# Antibody mutations on an acidic face of a *Limnobacter* glyoxalase-family protein

The binder, an antibody Fv, covers a helix, neighbouring strands and their loops on a glyoxalase/bleomycin resistance protein/dioxygenase from *Limnobacter*. This surface mixes acidic side chains with small hydrophobic patches. All structures and binding outcomes here are computed, and none is measured.

Target: MTEPIMKRPEIMCSYLNFDGNCEEAMAAYADALDGELECCMYFEGSDAENHVPDHWHGKVLHAQLKIGPWTLMACDAPPGMYTKPQGMHVQITVDNAADAEKIYAALSKGGTVTMKLERTFWAERFGMWVDRFGIPWMINFQGDVQ

Starting binder: VH: QVQLKQSDAELVKPGASVKISCKASGYLFRNPSAHWVKQKPEQGLDWIGYIHSNGTLAKYNEKFKDKVTLTADKSSSTASMHLNSLTSEDSAVYFCKRSFFNFEYWGQGTTLTVSS VL: DILMTQSHKFMSTSVGDRVSITCKASQDILNELAWYQQKPGRSPKVLIYSASKRNTGVPDRFTGSGSGTDFTLTISNVQSEDLTDYFCQQSLNNPWTFGVGTKLELK

The predicted pose of the binder on its target:
């Protein structure tokens, strides 16, 4: 007889807010991380339509990105509600230097590098940046540091 | 009610090109993002590729990249697959599909027959 | 490419039986596996996603199990409408690949 397993959340992930460019950002992440946009819902036609101005109707109410087994969710914050994300990073761990270099190059393009991708005392490759959409990222390839 | 409606069956000659369309209807499907799948009789299914609704993100199975071009038109809620240089090997039923969380929607299929 | 192997192309069963259909991946795909049912002339229908989660509206006689490389779809109390084709699909790596299918037939 099997013992009951304590139930955990079915999903836990970051929910990103953008200032009108969510669809472009999530597509760029899907490309860079070899993911798929599972859904992209717009304010137009939703229950939220009447709570945003007309020019926001084509913006993203909710988007979901699948990257292998991982999920990232996002939306365009209604006008006046956007706050630039601070004090957090979306963290990526990879198991080789080539993937670290490739992802860093793709996602840091047009953004601001805050810590150049290089060897540290804890990782063969570590880097931090704010991407061109305002999201802070970090990437870690620990490898065999000495 | 959410539906994916594919274009009608096609009978075409070798060497021609064809466009198979997949139109989404229902309030949740304003974007025409779609996966495309090929099914030949007595053979398995082949994933062809994926196109995002804004038309800028497409991913292809390598074996189809020179055969297929995927496009999407957000204003018409239509995803399309263009197949070029048709041969008898392209005769198949082609499906579009779209997922929304754990819901999955499939078009009815488009039968393509390439015959001289 | 990740090869998805279903070892039996055909399986015979009777209404009321329990049957298990297997699928093996050529490399670890975690739990990124779906099971589909397809009736003749129709579009595929997803039964199980994430290896073991039953899709909305799918009868509880369909269960999925396994992880990594070895997966099983079990149909308990087989009904006449279940006598059709079943195939697995991995969604971990591009290209997404399908098993060739297992046809469930009346004994």
């Amino acid at each position: 007889m099997t013992e009951p397993i304590m139930k955990r959340p079915e999903i836990m992930c970051s929910y990103l807010n953008f200032d009108g460019n969510c669809e472009e950002a999530m597509a760029a992440y899907a490309d860079a991380l070899d993911g798929e946009l599972e859904c992209c819902m717009y304010f137009e036609g939703s229950d939220a339509e009447n709570h945003v101005p007309d020019h926001w109707h084509g913006k993203v109410l909710h988007a979901q990105l699948k990257i292998g087994p991982w999920t990232l969710m996002a939306c365009d914050a209604p006008p006046g509600m956007y706050t630039k994300p601070q004090g957090m990073h979306v963290q990526i761990t990879v198991d080789n230097a080539a993937d670290a270099e490739k992802i860093y190059a793709a996602l840091s393009k047009g953004g601001t590098v805050t810590m150049k991708l290089e060897r540290t005392f804890w990782a063969e490759r570590f880097g931090m940046w704010v991407d061109r959409f305002g999201i802070p990222w970090m990437i870690n390839f620990q490898g065999d540091v000495q | 009610q959410v539906q994916l409606k594919q274009s009608d069956a096609e009978l075409v000659k070798p060497g021609a090109s064809v466009k198979i369309s997949c139109k989404a209807s229902g309030y949740l499907f304003r974007n025409p993002s779609a996966h495309w799948v090929k099914q030949k009789p007595e053979q398995g299914l082949d994933w062809i590729g994926y196109i995002h609704s804004n038309g800028t993100l497409a991913k292809y199975n390598e074996k189809f990249k020179d055969k297929v071009t995927l496009t999407a038109d957000k204003s018409s809620s239509t995803a399309s697959m263009h197949l070029n240089s048709l041969t008898s090997e392209d005769s198949a039923v082609y499906f579009c599909k779209r997922s929304f969380f754990n819901f999955e929607y499939w078009g009815q299929g488009t039968t393509l027959t390439v015959s001289s | 490419d990740i090869l998805m192997t279903q070892s039996h192309k055909f399986m015979s069963t009777s209404v009321g039986d329990r049957v298990s259909i297997t699928c093996k991946a050529s490399q670890d795909i975690l739990n990124e596996l779906a099971w589909y049912q397809q009736k003749p002339g129709r579009s595929p229908k997803v039964l199980i996603y994430s290896a073991s989660k039953r899709n909305t509206g799918v009868p509880d006689r369909f269960t999925g199990s396994g992880s990594g490389t070895d997966f099983t779809l079990t149909i308990s109390n087989v009904q006449s409408e279940d006598l059709t084709d079943y195939f697995c699909q991995q969604s971990l790596n591009n290209p997404w690949t399908f098993g060739v299918g297992t046809k469930l037939e009346l004994k």

Numbering runs sequentially along each chain. Binder residues carry VH or VL, and unprefixed residues are the target's. Each variant is made from and compared with the incumbent, the best design so far.

## VH leucine 57 to threonine, VH phenylalanine 101 to threonine, VL leucine 30 to isoleucine, VL leucine 92 to glycine

Do these mutations make the association less stable?

Prediction: Yes, less stable, with no reliable pose. Originally VH Leu57 packs against Asp31, VH Phe101 against Cys39 and His62, and both VL leucines against the Pro69 loop. Shrinking several hydrophobic contacts probably costs too much, though no single mutation can be blamed.

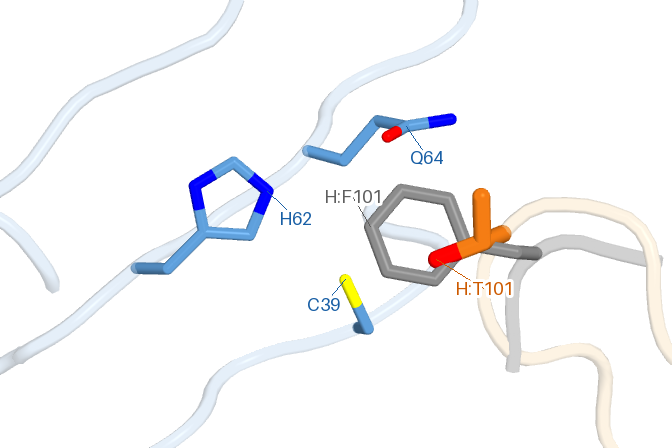
VH phenylalanine 101 to threonine near Cys39, His62 and Gln64, with the old side chain gray, the new orange and the target blue. Throughout, dashed lines are the polar contacts of just the one model drawn; only those that persist from model to model count as bonds in the text.

## VH serine 99 to tyrosine

Should we expect this to boost binding?

Prediction: No, expect a decline. The CDR-H3 serine only grazes Glu38, and with tyrosine the pose becomes uncertain. The ring may be too bulky here.

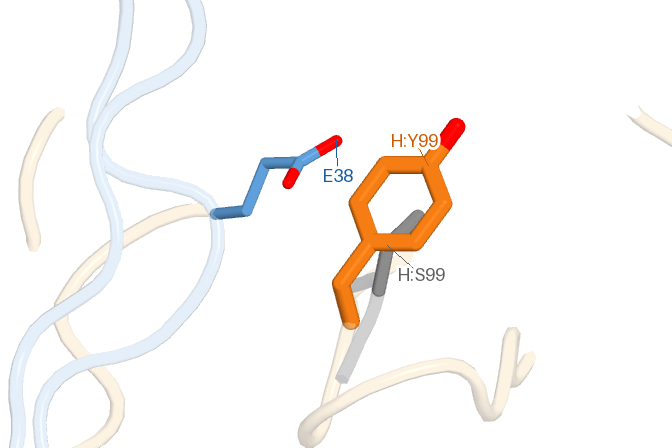
VH serine 99 to tyrosine beside Glu38.

## VL leucine 92 to phenylalanine

Does this variant weaken or strengthen the association?

Prediction: Neither. In CDR-L3, leucine covers Gly68 and Pro69, while phenylalanine covers only Pro69. New contacts elsewhere, including a hydrogen bond from VL Asn94 to Asp34, bring no net gain.

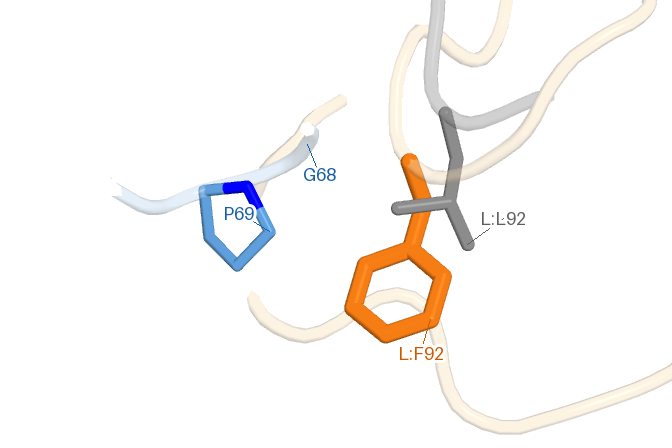
VL leucine 92 to phenylalanine beside Gly68 and Pro69.

## VL asparagine 94 to phenylalanine

Would you expect this to help the binder engage?

Prediction: Yes, it should help. Asparagine skims Asp34, whereas phenylalanine packs against it, plausibly burying more of this loop. The variant becomes the incumbent.

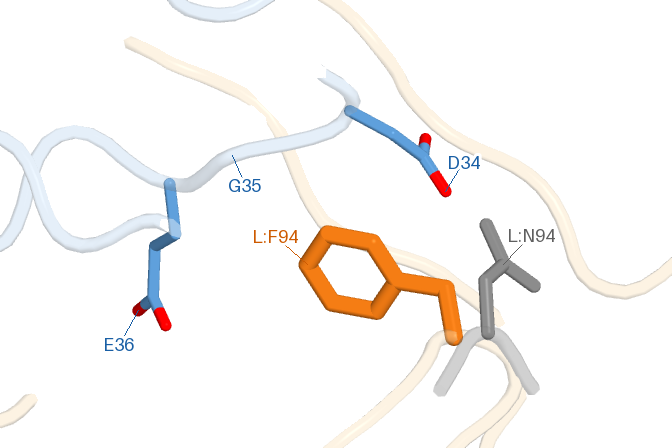
VL asparagine 94 to phenylalanine near Asp34, Gly35 and Glu36.

## VL leucine 92 to phenylalanine, alongside VL Phe94

Is this tolerated without loss of affinity?

Prediction: Yes, with affinity about unchanged. Leucine now only brushes Gly68 and Pro69, and phenylalanine rests on Pro69. Either hydrophobic side chain seems adequate, and leucine stays.

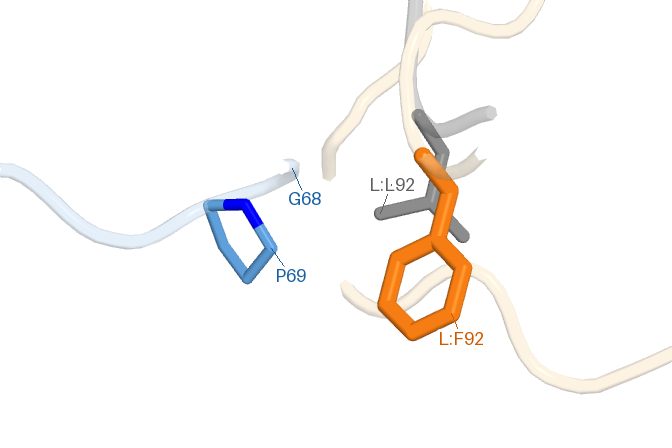
VL leucine 92 to phenylalanine near Gly68 and Pro69.

## VH arginine 30 to asparagine, VH asparagine 31 to lysine, VH tyrosine 50 to valine, VL glutamate 32 to arginine

Gain, loss or wash?

Prediction: A large loss, leaving no dependable pose. In the incumbent, VH Arg30 grazes Glu44, VH Asn31 hydrogen-bonds to Tyr42, VH Tyr50 holds Glu36 and Leu37, and VL Glu32 pairs with Lys66. Turning that salt bridge into a repulsion is one plausible cause among several.

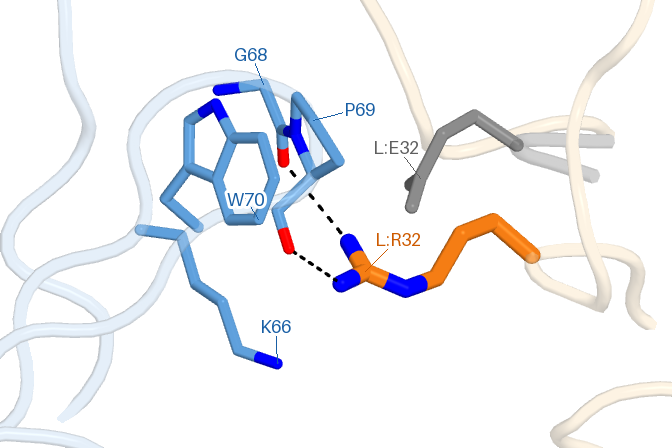
VL glutamate 32 to arginine near Lys66, Gly68 and Pro69.

## VH arginine 30 to lysine, VH asparagine 31 to phenylalanine, VH serine 53 to leucine, VH serine 99 to leucine

Does this set destabilize the association?

Prediction: Yes, it becomes less stable. VH Lys30 reaches Tyr42, but VH Phe31 gives up asparagine's packing on Cys40 and Tyr42 and its hydrogen bond. Neither leucine packs firmly. The lost VH Asn31 contacts may matter, but are not tested alone.

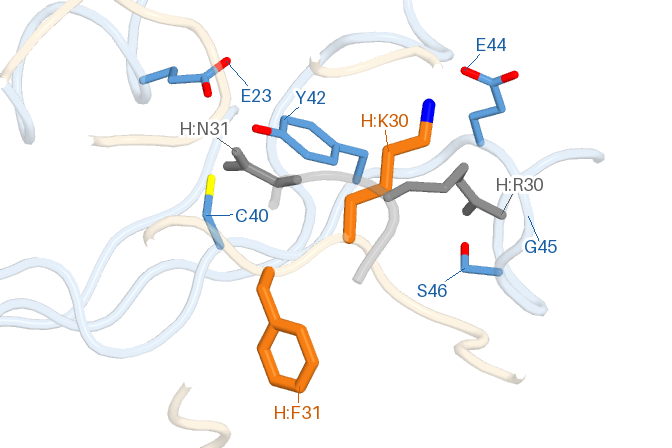
VH arginine 30 to lysine and VH asparagine 31 to phenylalanine near Cys40, Tyr42 and Glu44.

## VH histidine 52 to lysine

Is a boost in binding likely?

Prediction: No, expect a steep decline. The CDR-H2 histidine packs against Leu37, and lysine yields no trustworthy pose. Even on an acidic face, a flexible cation apparently cannot replace a compact ring against a hydrophobic residue.

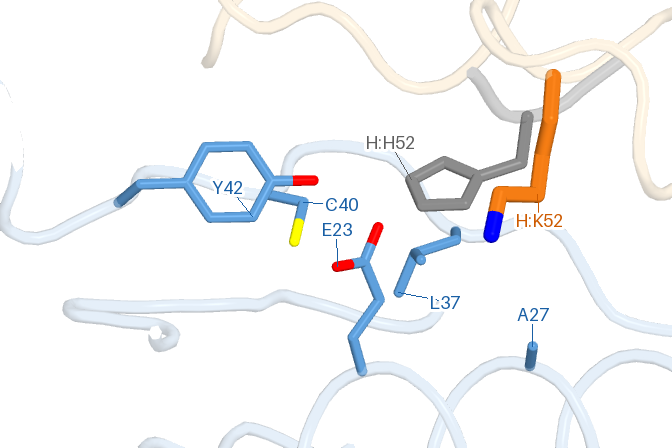
VH histidine 52 to lysine near Glu23, Leu37 and Cys40.

## VH asparagine 54 to tyrosine

Does this weaken or strengthen the association?

Prediction: Neither. Asparagine has no lasting contact, while tyrosine lies on the helix at Glu23, Glu24 and Ala27. The contacts do not explain why this brings no benefit.

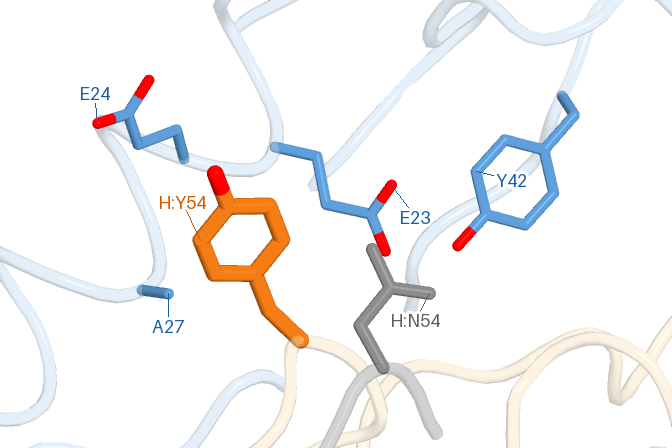
VH asparagine 54 to tyrosine beside Glu23, Glu24 and Ala27.

## VH asparagine 54 to aspartate

Should this help the binder engage?

Prediction: No, engagement seems unaffected. Aspartate puts a negative charge near Glu23 without evident penalty. Since tyrosine is also neutral in effect, this position may be exposed and forgiving.

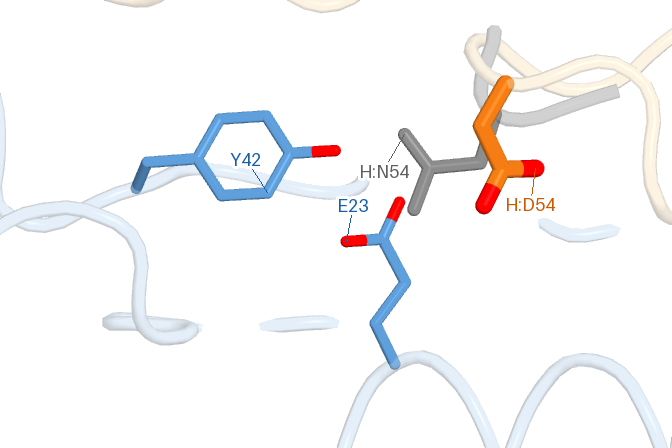
VH asparagine 54 to aspartate near Glu23 and Tyr42.

## VH lysine 59 to histidine

Is affinity preserved?

Prediction: Yes, it is about unchanged. Lysine forms salt bridges with Asp31 and Asp34. Histidine instead packs on Asp34 and hydrogen-bonds to the Gly35 backbone, which, with new bonds elsewhere, may compensate.

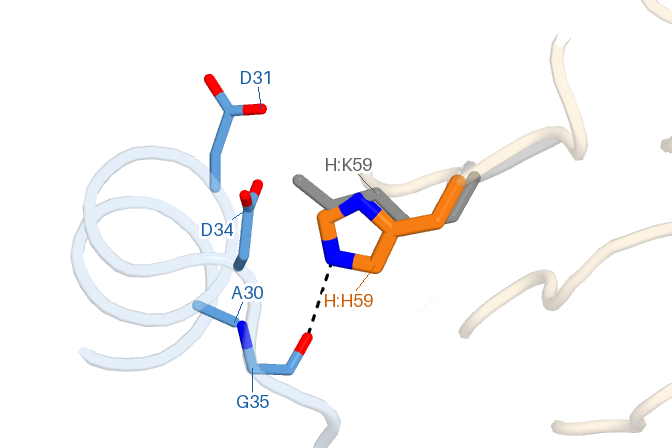
VH lysine 59 to histidine near Asp31, Asp34 and Gly35.

## VH tyrosine 50 to asparagine

A quick check: gain, loss or wash?

Prediction: Loss. Tyrosine packs on Glu36 and hydrogen-bonds to the Leu37 backbone. Asparagine keeps neither contact, probably because it is too short to reach the strand.

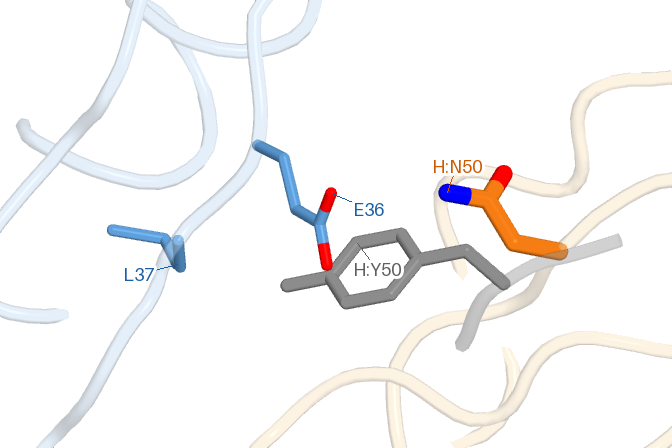
VH tyrosine 50 to asparagine beside Glu36 and Leu37.

## VH threonine 56 to phenylalanine

Does this make the association less stable?

Prediction: No, stability is about the same. Threonine makes no steady contact, while phenylalanine covers Glu23, Glu24 and Ala27. As with VH Tyr54, a ring on this helix patch seems to add little.

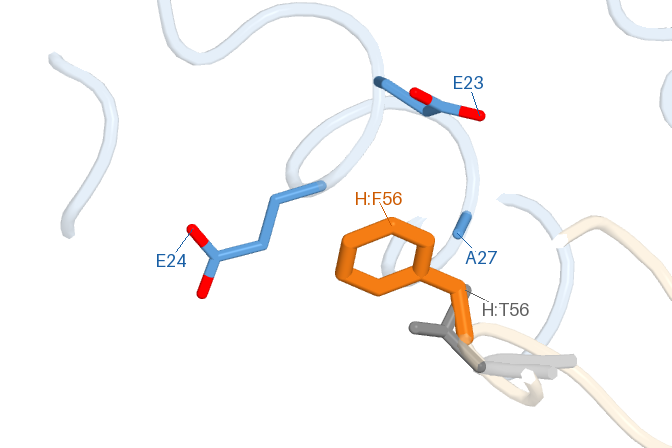
VH threonine 56 to phenylalanine beside Glu23, Glu24 and Ala27.

## VH arginine 30 to tryptophan

Should we expect stronger binding?

Prediction: Yes, a boost is likely. In CDR-H1, arginine only grazes Glu44. Tryptophan packs on Cys39 and Met41 and forms a backbone-to-backbone hydrogen bond with Cys40, while VH Phe29 joins it on Met41. Burying these sulfur-bearing side chains probably outweighs losses elsewhere, including VL Phe94's packing on Asp34. This variant becomes the incumbent.

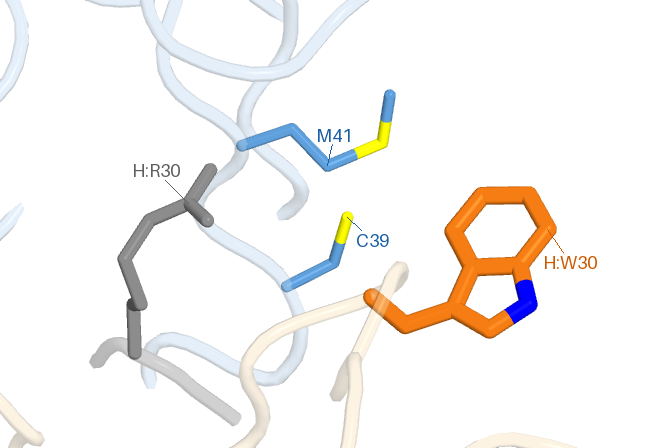
VH arginine 30 to tryptophan near Cys39 and Met41, with the old binder superimposed on the new pose.

## VH tyrosine 27 to threonine, VH phenylalanine 29 to glutamate, VH asparagine 31 to methionine, VH proline 32 to tyrosine

Does this variant weaken or strengthen the association?

Prediction: Neither. VH Tyr32 hydrogen-bonds to Glu23 and the Glu38 backbone and packs on Leu37, Cys39 and Cys40, far beyond proline's light touch. However, VH Glu29 abandons Met41, VH Met31 loses the bond to Cys40, and VH Thr27 leaves Gly45 and Ser46. Gains and losses may cancel.

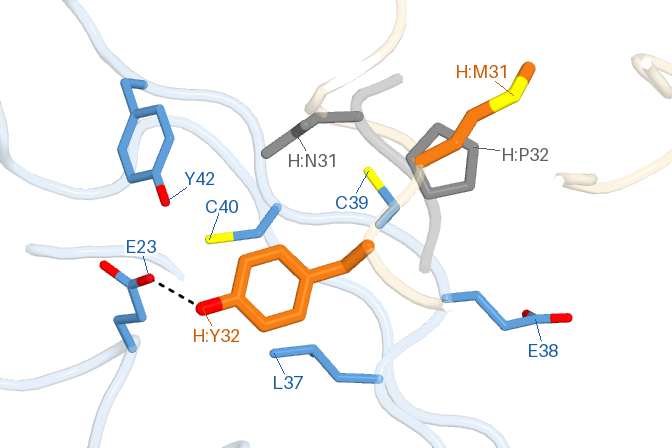
VH proline 32 to tyrosine and VH asparagine 31 to methionine near Glu23 and the Leu37–Cys40 stretch.

## VH asparagine 54 to serine, VH threonine 56 to isoleucine, VL leucine 30 to phenylalanine, VL tryptophan 96 to tyrosine

Would you expect these to help the binder engage?

Prediction: Yes, they should help. VH Ser54 keeps the hydrogen bond that asparagine now makes to Glu23, and VL Phe30 stays on Pro69. VH Ile56 adds packing on Glu23 and Ala27. Where tryptophan only brushes Glu36, VL Tyr96 packs on it and hydrogen-bonds to both Glu36 and Lys66, as suits a hydroxyl that can donate and accept. No mutation is isolated, and all four enter the incumbent together.

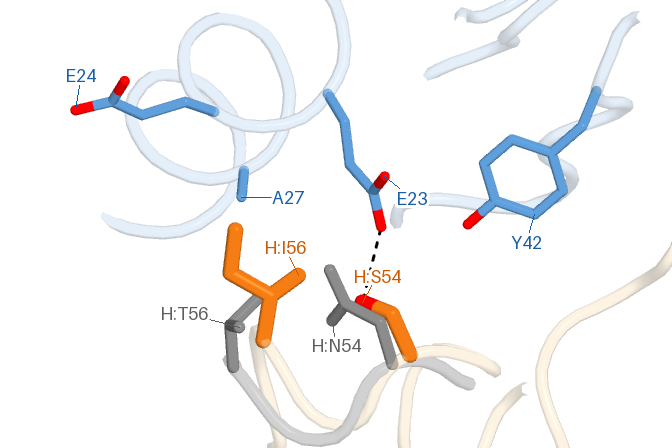
VH asparagine 54 to serine and VH threonine 56 to isoleucine near Glu23, Glu24 and Ala27.

## VH phenylalanine 100 to leucine

Is this tolerated without loss of affinity?

Prediction: Yes, with affinity about unchanged. Leucine retains the CDR-H3 packing on Glu38 and Cys39 but loses Gln64, suggesting that the ring is dispensable. Phenylalanine stays.

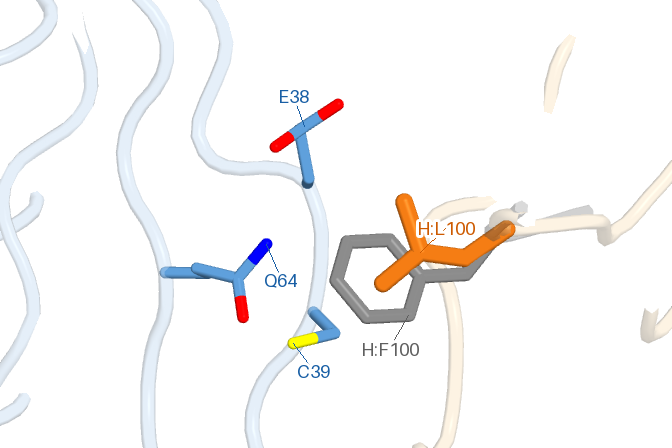
VH phenylalanine 100 to leucine near Glu38, Cys39 and Gln64.

## The resulting design

The best design carries VH Trp30, Ser54 and Ile56 with VL Phe30, Phe94 and Tyr96. It is predicted to bind far better than the start, with a confidently modelled interface.

Final binder: VH: QVQLKQSDAELVKPGASVKISCKASGYLFWNPSAHWVKQKPEQGLDWIGYIHSSGILAKYNEKFKDKVTLTADKSSSTASMHLNSLTSEDSAVYFCKRSFFNFEYWGQGTTLTVSS VL: DILMTQSHKFMSTSVGDRVSITCKASQDIFNELAWYQQKPGRSPKVLIYSASKRNTGVPDRFTGSGSGTDFTLTISNVQSEDLTDYFCQQSLNFPYTFGVGTKLELK

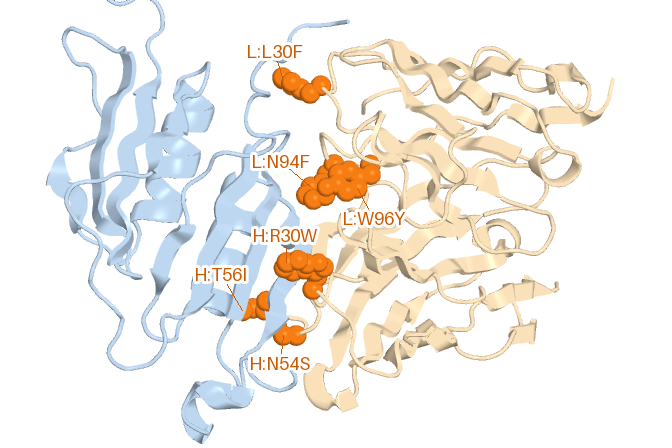
The whole final complex, target pale blue and binder pale orange, with mutated side chains as orange spheres.

## What this target wants

The predictions favor aromatic cover at two sites: tryptophan at VH 30 over Cys39 and Met41, and phenylalanine at VL 94 over the Asp34 loop. Along the strand between them, they favor keeping VH Tyr50 for reach and backbone hydrogen bonding, and VH His52 against Leu37. VH Asn31 and Ser33 add backbone pairing.

VL Tyr96 and Glu32 supply polar partners for Lys66, the tyrosine also bonding to Glu36, though neither is tested alone. Leucine or phenylalanine serves at VL 92 and VH 100, and VH 54 and 59 tolerate some variety.

The predictions disfavor tyrosine at VH 99, lysine at VH 52, asparagine at VH 50, and shrinking several hydrophobic contacts at once. Extra rings on the Glu23–Ala27 helix patch bring no computed gain.